# Side-chain swaps in a nanobody against a possible transcriptional regulator

The target was a possible transcriptional regulator from the Terrabacteria group, perhaps a single domain of it. All structures and binding effects described here were computed by a predictive model, and none was measured at the bench.

Target sequence: MTGLSNYFRTRAALVTGTVDAIVEREMSEVGVLAPTSAEDLVDALCGLIDYTNVANRTVTAARLVLFLEASHDPALREALARGRAAMEASAVSAFHRLGARDPQTAATAVMACAEGLILHRIARHDTADPRPTFELVVRAAVS

Starting nanobody: DVQLVESGGGLVQPGGSLRLSCAASESIANVKYEAWYRQGPGEQRELVAVILRDGRKDYADSVKGRFTISRDNAKNMVYLLMSNLRPEDTAVYYCNRNYRRPWGQGTQVTVSS

Backbone model:
Amino acid sequence: MTGLSNYFRTRAALVTGTVDAIVEREMSEVGVLAPTSAEDLVDALCGLIDYTNVANRTVTAARLVLFLEASHDPALREALARGRAAMEASAVSAFHRLGARDPQTAATAVMACAEGLILHRIARHDTADPRPTFELVVRAAVS
Amino acid sequence: DVQLVESGGGLVQPGGSLRLSCAASESIANVKYEAWYRQGPGEQRELVAVILRDGRKDYADSVKGRFTISRDNAKNMVYLLMSNLRPEDTAVYYCNRNYRRPWGQGTQVTVSS
Repeated sequence: MTGLSNYFRTRAALVTGTVDAIVEREMSEVGVLAPTSAEDLVDALCGLIDYTNVANRTVTAARLVLFLEASHDPALREALARGRAAMEASAVSAFHRLGARDPQTAATAVMACAEGLILHRIARHDTADPRPTFELVVRAAVS
Repeated sequence: DVQLVESGGGLVQPGGSLRLSCAASESIANVKYEAWYRQGPGEQRELVAVILRDGRKDYADSVKGRFTISRDNAKNMVYLLMSNLRPEDTAVYYCNRNYRRPWGQGTQVTVSS
């Protein structure tokens, strides 16, 4: 039990760290972390969704599996929460620069929306245009 | 307004090759992504190839090993070399930069025996 549990925890932590680093780098390259306007952010978010269907599909699927595993593993949940907190802080900073009245809530809303759309593409093979959804949420977030 | 113009499409036999070109009407500031999309009959537009600012290239699984994206920054051109073409590659091909609208008119690629 202890030895096997440590093996899974160590392997999961290594995989989580690798996945988070890849996702963060690609979010930076797409421009999600440093938007210059609400329109720029919507463009970048749409690009991120498209990119997860091409380059990041395996990494994105692995991230979803790790989130499900975390529901049963407090140590894994804590490790994922630390990585997510860094991305949330970056998103909050982006919304603050965009003039959002409540950058914390704005970041939460947009991140949940993006995660849901990615899940739909992975799980349901849904390829509908994400732009109307992001326009709705981003407009509300920065109003 | 910057316009993107795709060219190089045509009718080709299975196994054949084509090189698509993408020209911009003027230089585009802050280009982060350059990409090729395609839209087959009755299908949604899908991303098939991307080249990032740092030169990394990524491809849809359906075209890996057969398609190559490249760019010439001096000429402000982006290319898609398509090899070993298959009937399912039949589509209108579009280039895009920074994931922005509007889309160009695209260039038709038809793979038929």

Numbering runs sequentially along each chain and follows no antibody scheme.

The starting design sat against a largely helical, acidic surface. Of its binding loops, CDR1 placed Y33 on target V30, while CDR2 gathered V50, L52 and D58 around target Y51. CDR3 laid Y99 over target G47 and formed salt bridges from R100 to target D43 and from R101 to target E135. The framework also took part, with Y37 hydrogen-bonded to target D50, L47 against target D50 and V54, and Q44 against target T127. Binder D54, R56 and R101 lay near like charges, at target E29, R25 and R131 respectively.

Each variant was made from the incumbent, the best design up to that point. Swaps always refer to binder residues.

1. K32R with Y33F had an essentially neutral predicted effect, so the starting design stayed. Binder K32 had only grazed the target, whereas R32 rested on target V30 and G31 and formed a salt bridge with target D40. F33 kept the tyrosine's contact with target V30 and added target G47 and Y51. The contacts do not explain why this fuller interface brought no gain.

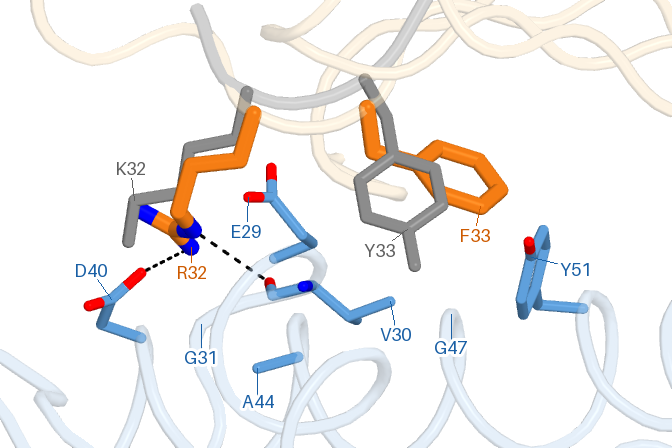
K32R and Y33F near target V30, G31, D40 and Y51, with old side chains gray, new ones orange and target residues blue. Each close-up shows one of several predicted models, with close polar atoms joined by dashes; the text counts only contacts that most of the models share.

2. For K32N with R100K, the predicted effect was positive, and this variant became the incumbent. Binder N32, like the lysine before it, only skimmed the target. R100 had paired with target D43, while K100 engaged target D40 as well. Lysine's compact charged tip may fit well between these carboxylates, although neither swap was tested alone.

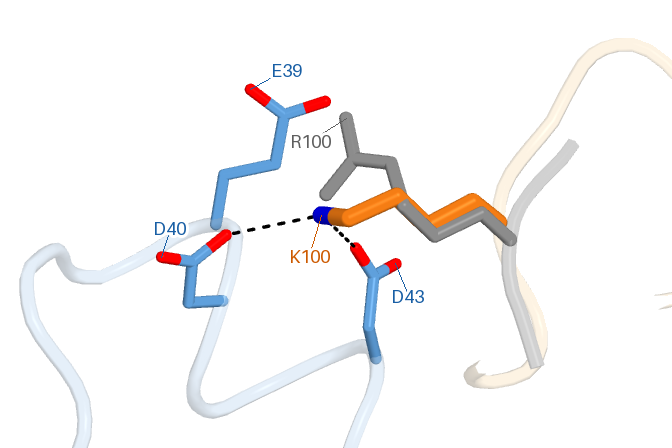
R100K beside target E39, D40 and D43.

3. L52N with Y99I had a strongly negative predicted effect and was dropped. Binder L52 had leaned on target E29 and Y51. Asparagine still met the glutamate but exchanged packing against the tyrosine for a hydrogen bond. I99 touched target G47, as Y99 had. Losing nonpolar cover over target Y51 may have been costly, as may losing the ring at binder position 99.

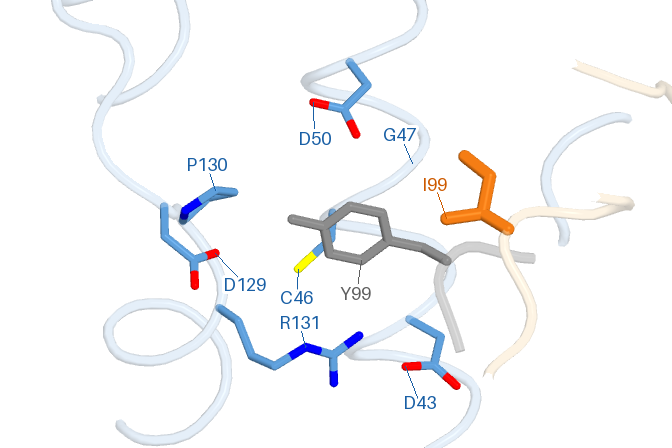
Y99I with target D43, C46, G47, D50 and R131.

4. The predicted effect of R56S with D58F was negative, leaving the incumbent in place. Binder R56 had brushed target Y51 and N56, and serine made no lasting contact. F58 preserved the aspartate's packing against target Y51 and A55 but could not replace its hydrogen bond to that tyrosine, a plausible part of the cost.

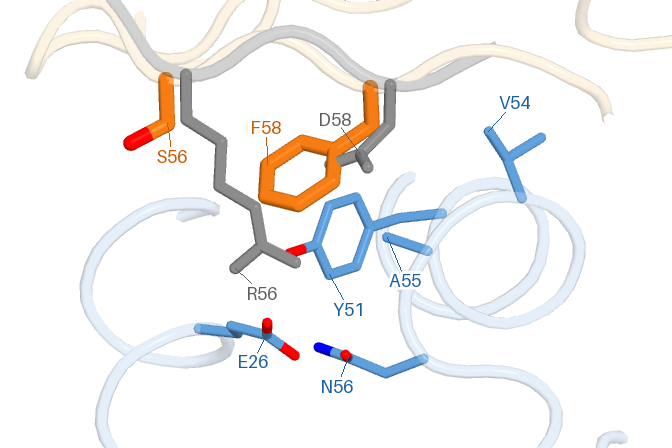
R56S and D58F near target Y51, V54, A55 and N56.

5. Combining L52D and R101K gave a strongly negative predicted effect, and neither was kept. D52 abandoned the leucine's packing on target E29 and Y51 for a salt bridge with target R25. K101 paired with target E39 and D43 in place of E135, while binder K100 lost its bridges to target D40 and D43. The new charge pairs appear to have come at the expense of established ones.

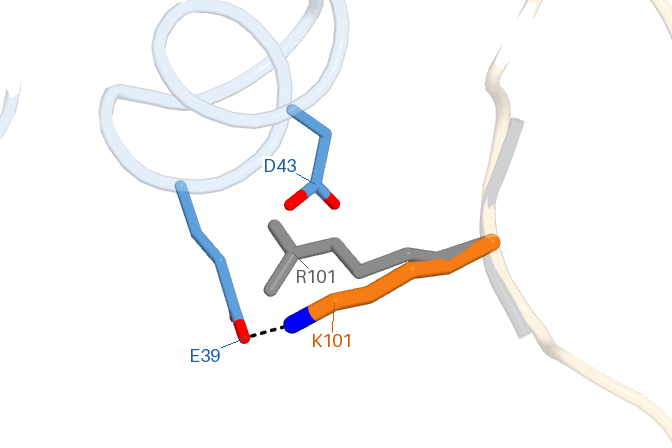
R101K near target E39 and D43, with the old binder laid onto the new pose.

6. With K57I and Y99H, the predicted effect was positive, and both entered the incumbent. Binder position 57 had no stable target contact before or after. H99 retained the tyrosine's contact with target G47, added packing on target D43 and C46, and hydrogen-bonded to target D50 and R131. Binder D54 also picked up contact with target E29. Histidine's small ring can donate and accept hydrogen bonds, which probably suits this polar patch, though a contribution from K57I cannot be excluded.

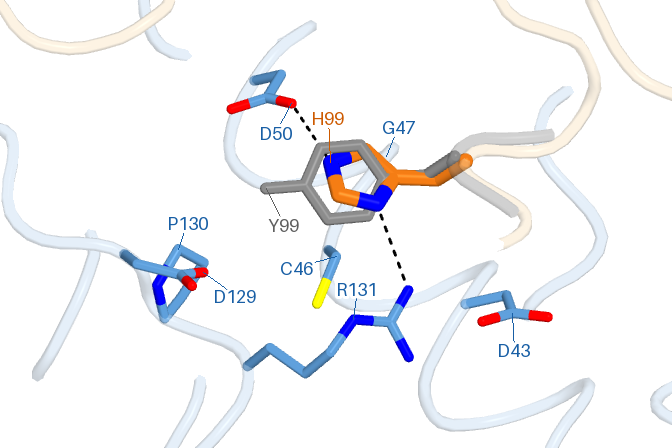
Y99H among target D43, C46, G47, D50 and R131.

7. N98R and R101F were strongly negative in their predicted effect and were discarded. Binder N98 had hardly reached target D43, whereas R98 spread across target V30, D43, A44 and G47 and bridged to D40. F101, however, lost the arginine's hold on target R131 and E135, and binder H99 lost contacts with target D43, G47 and R131. The bulky R98 may have displaced its neighbour, or the missing charge at binder position 101 may have dominated.

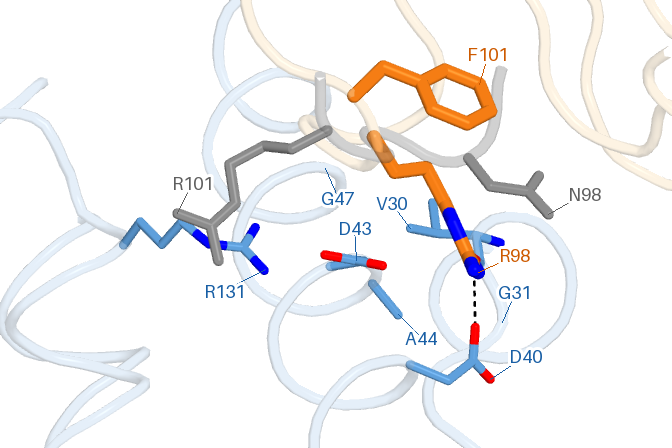
N98R and R101F with target V30, D40, D43, G47 and R131.

8. Y33H plus N98I produced a negative predicted effect, so the incumbent stood. Binder Y33, which lay on target G47 in this incumbent, gave way to a histidine that hydrogen-bonded to the backbone of target E29 and V30. I98 now touched target G47, and binder H99 lost its packing on target D43. As in the previous variant, a swap at binder position 98 coincided with disturbance next door.

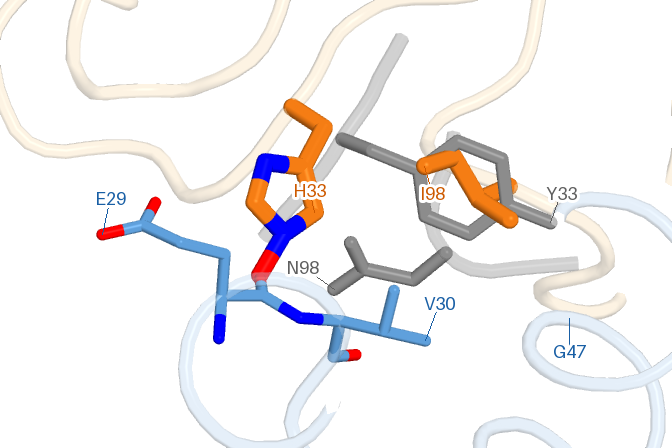
Y33H and N98I near target E29, V30 and G47.

9. V31T and L52F together had a positive predicted effect and were carried forward. Binder position 31 made no steady contact in either form. F52 lay against target E29 and Y51, as leucine had. Around it, binder L47 gained packing on target Y51 and binder R56 formed a salt bridge with target E29, although binder D54 and Y33 gave up contacts. A broad aromatic face may seat the target tyrosine better, but the gain belongs to the pair of swaps.

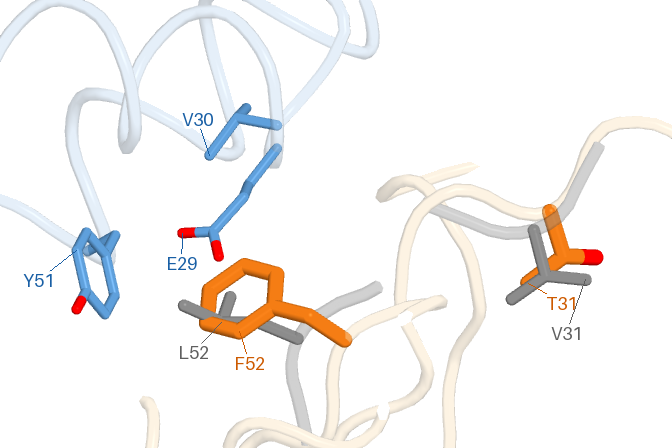
V31T and L52F with target E29, V30 and Y51.

10. The predicted effect of N32T with F52K was strongly negative, and the variant was set aside. T32 lost the contact that the asparagine had by now made with target V30. K52 still reached target E29 and Y51 and even hydrogen-bonded to the latter, but binder L47, R56 and D58 each lost an interaction with that tyrosine. A flexible, charged chain seems a poor substitute for a ring within this cluster.

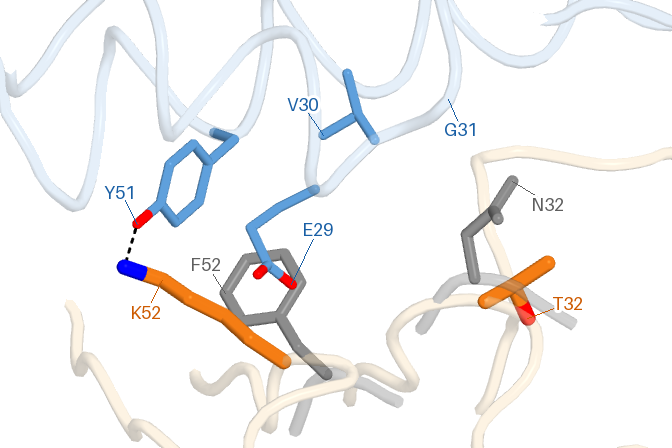
N32T and F52K near target E29, V30, G31 and Y51.

11. Y33F paired with V50T had a large negative predicted effect, and the incumbent remained. F33 stayed on target V30, like the tyrosine, while T50 lost the valine's contact with target Y51. Threonine resembles valine in shape but replaces a methyl group with a hydroxyl. Since Y33F had appeared in a neutral variant, suspicion falls on V50T, though that earlier background and partner swap differed.

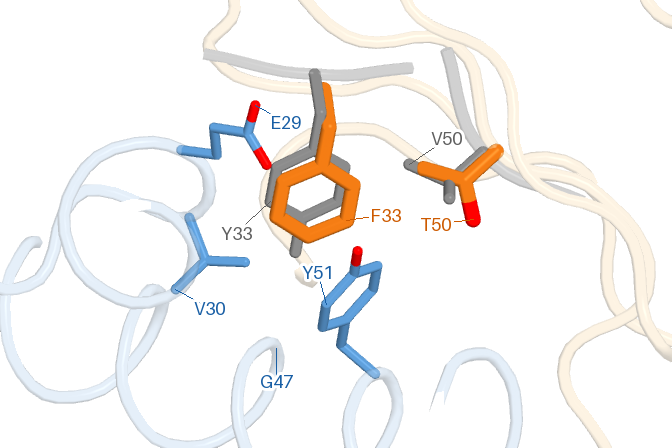
Y33F and V50T beside target V30, G47 and Y51.

12. For F52Y with Y59D, the predicted effect was negative, and neither swap was retained. Y52 kept the phenylalanine's contact with target Y51 but not E29, and D59 brushed target V54 from a previously unengaged position. The pose shifted, moving binder Y33 from target V30 to G47 and D50. Either the added hydroxyl or the new charge could have prompted the move.

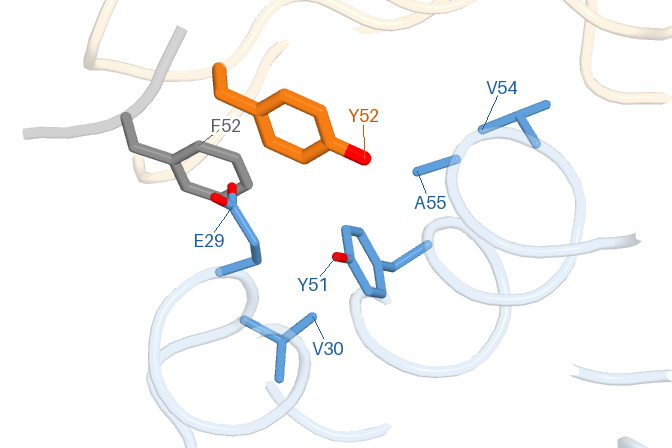
F52Y with target E29, V30, Y51 and V54.

13. Y33L with R56L gave a strongly negative predicted effect and went no further. L33 only grazed target V30, where the tyrosine had packed. Binder R56 had offered a salt bridge to target E29 and a hydrogen bond to target Y51, and leucine could supply neither. Removing the arginine's likely repulsion from target R25 apparently did not compensate.

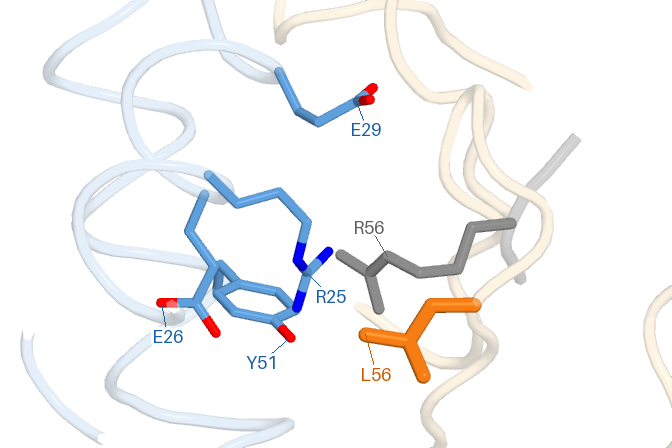
R56L near target R25, E26, E29 and Y51.

14. When F52H was combined with R56G, the predicted effect was strongly negative, so the incumbent held. H52 touched target Y51 but no longer E29, and glycine had no side chain to replace the arginine's links to those residues. Binder N32 and Y33 also came off target V30, suggesting that CDR2 helped position the neighbouring loop.

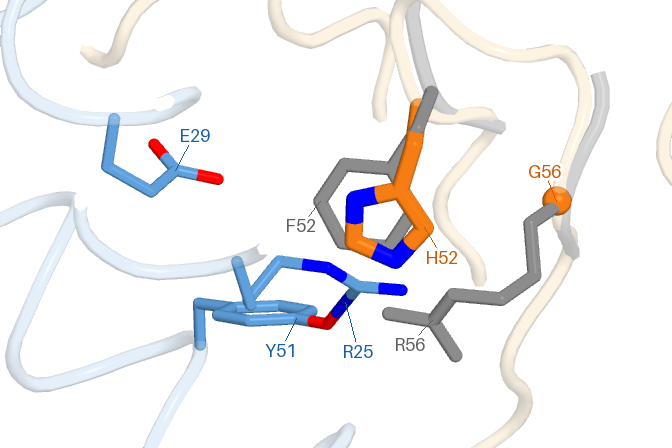
F52H and R56G near target R25, E29 and Y51, with the old binder laid onto the new pose.

15. Y59F with K100R left predicted binding about unchanged, and the incumbent was kept. F59 made only glancing contact with target V54, where the tyrosine had made no steady contact. R100 kept the lysine's bridge to target D40 but not to D43. Either positive residue thus seemed workable here, a reason not to credit variant 2 to lysine alone.

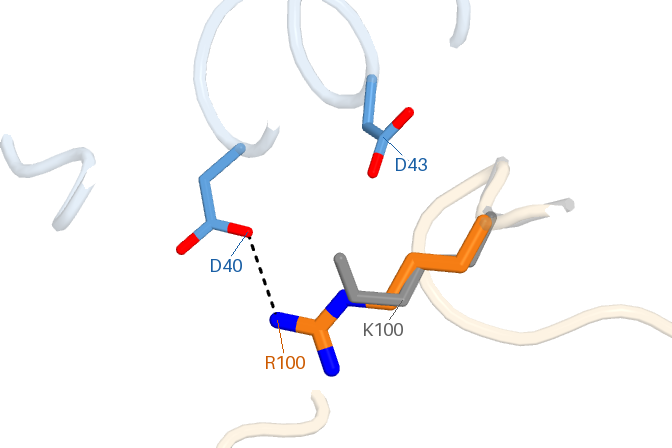
K100R beside target D40 and D43.

16. N32P and R101K had a strongly negative predicted effect and were rejected. The nanobody could not be placed reliably, so nothing could be compared with the old contacts of binder N32 on target V30 or binder R101 on target R131 and E135. Proline may have distorted CDR1, and R101K had also featured in the steep decline of variant 5.

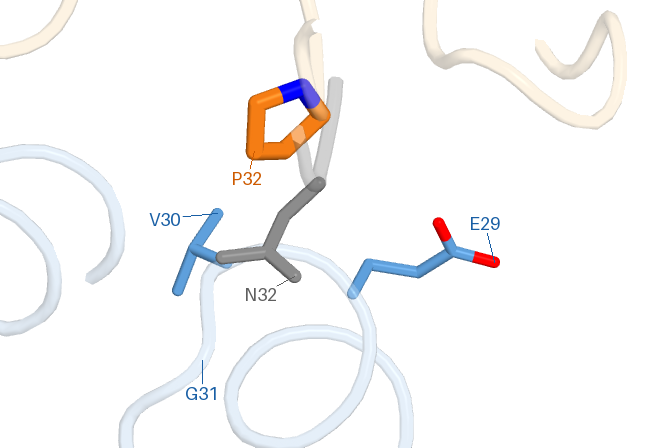
N32P with target E29, V30 and G31.

17. For N32V with H99N, the predicted effect was negative by a wide margin, and the incumbent stayed. V32 lay on target E29 and L33 instead of V30. Of the histidine's contacts, N99 retained only target G47, losing the hydrogen bonds to target D50 and R131. Binder F52 and R56 also lost interactions with target E29. Asparagine is polar too, but may lack the reach and shape this site favors.

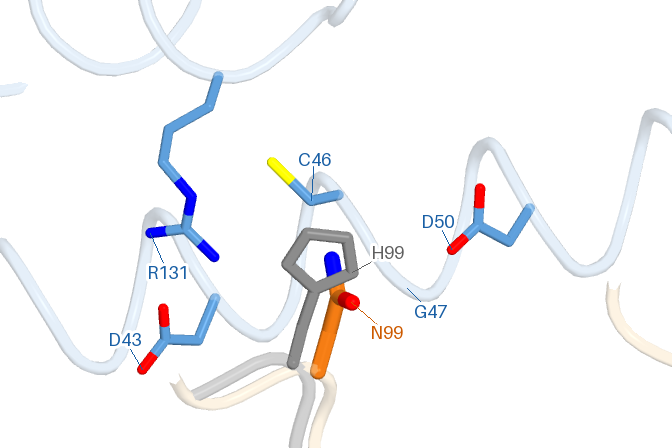
H99N among target D43, C46, G47, D50 and R131.

The best design overall was variant 9, carrying V31T, K32N, L52F, K57I, Y99H and R100K. Their combined predicted effect relative to the start was strongly positive, and the interface was modelled with confidence.

Final nanobody: DVQLVESGGGLVQPGGSLRLSCAASESIANTNYEAWYRQGPGEQRELVAVIFRDGRIDYADSVKGRFTISRDNAKNMVYLLMSNLRPEDTAVYYCNRNHKRPWGQGTQVTVSS

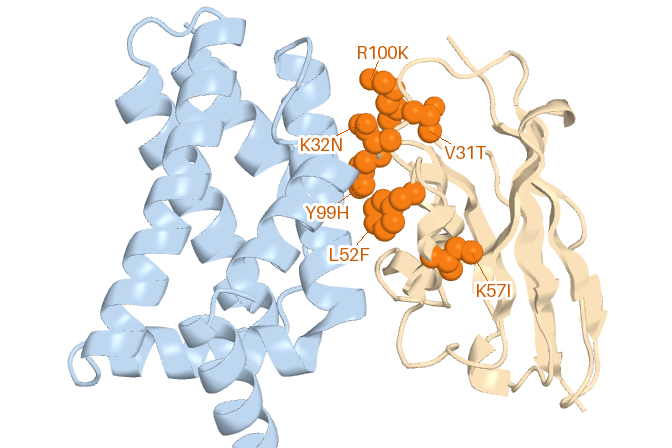
The whole final complex, with the target pale blue, the binder pale orange and side chains that differ from the start as orange spheres.

Because swaps always came in pairs, what this target wants at any single position remains an inference. Around target Y51, the predictions favor nonpolar packing from binder L47, V50 and F52, edged by hydrogen bonds from binder R56 and D58, with the arginine also pairing with target E29. In CDR3 they favor histidine at 99 to link target D50 and R131, a positive side chain at 100 facing target D40 and D43, and arginine at 101 to reach target E135. An aromatic residue at binder position 33 covers target V30, and binder Y37, never varied, hydrogen-bonds to target D50.

The predictions argue against polar or charged replacements at binder positions 50 and 52, shortening R56, putting bulkier residues at 98, and replacing R101, even with lysine. Above all, they favor keeping the cluster around target Y51 and the CDR3 network intact, since new salt bridges and hydrogen bonds did not rescue variants that disrupted them.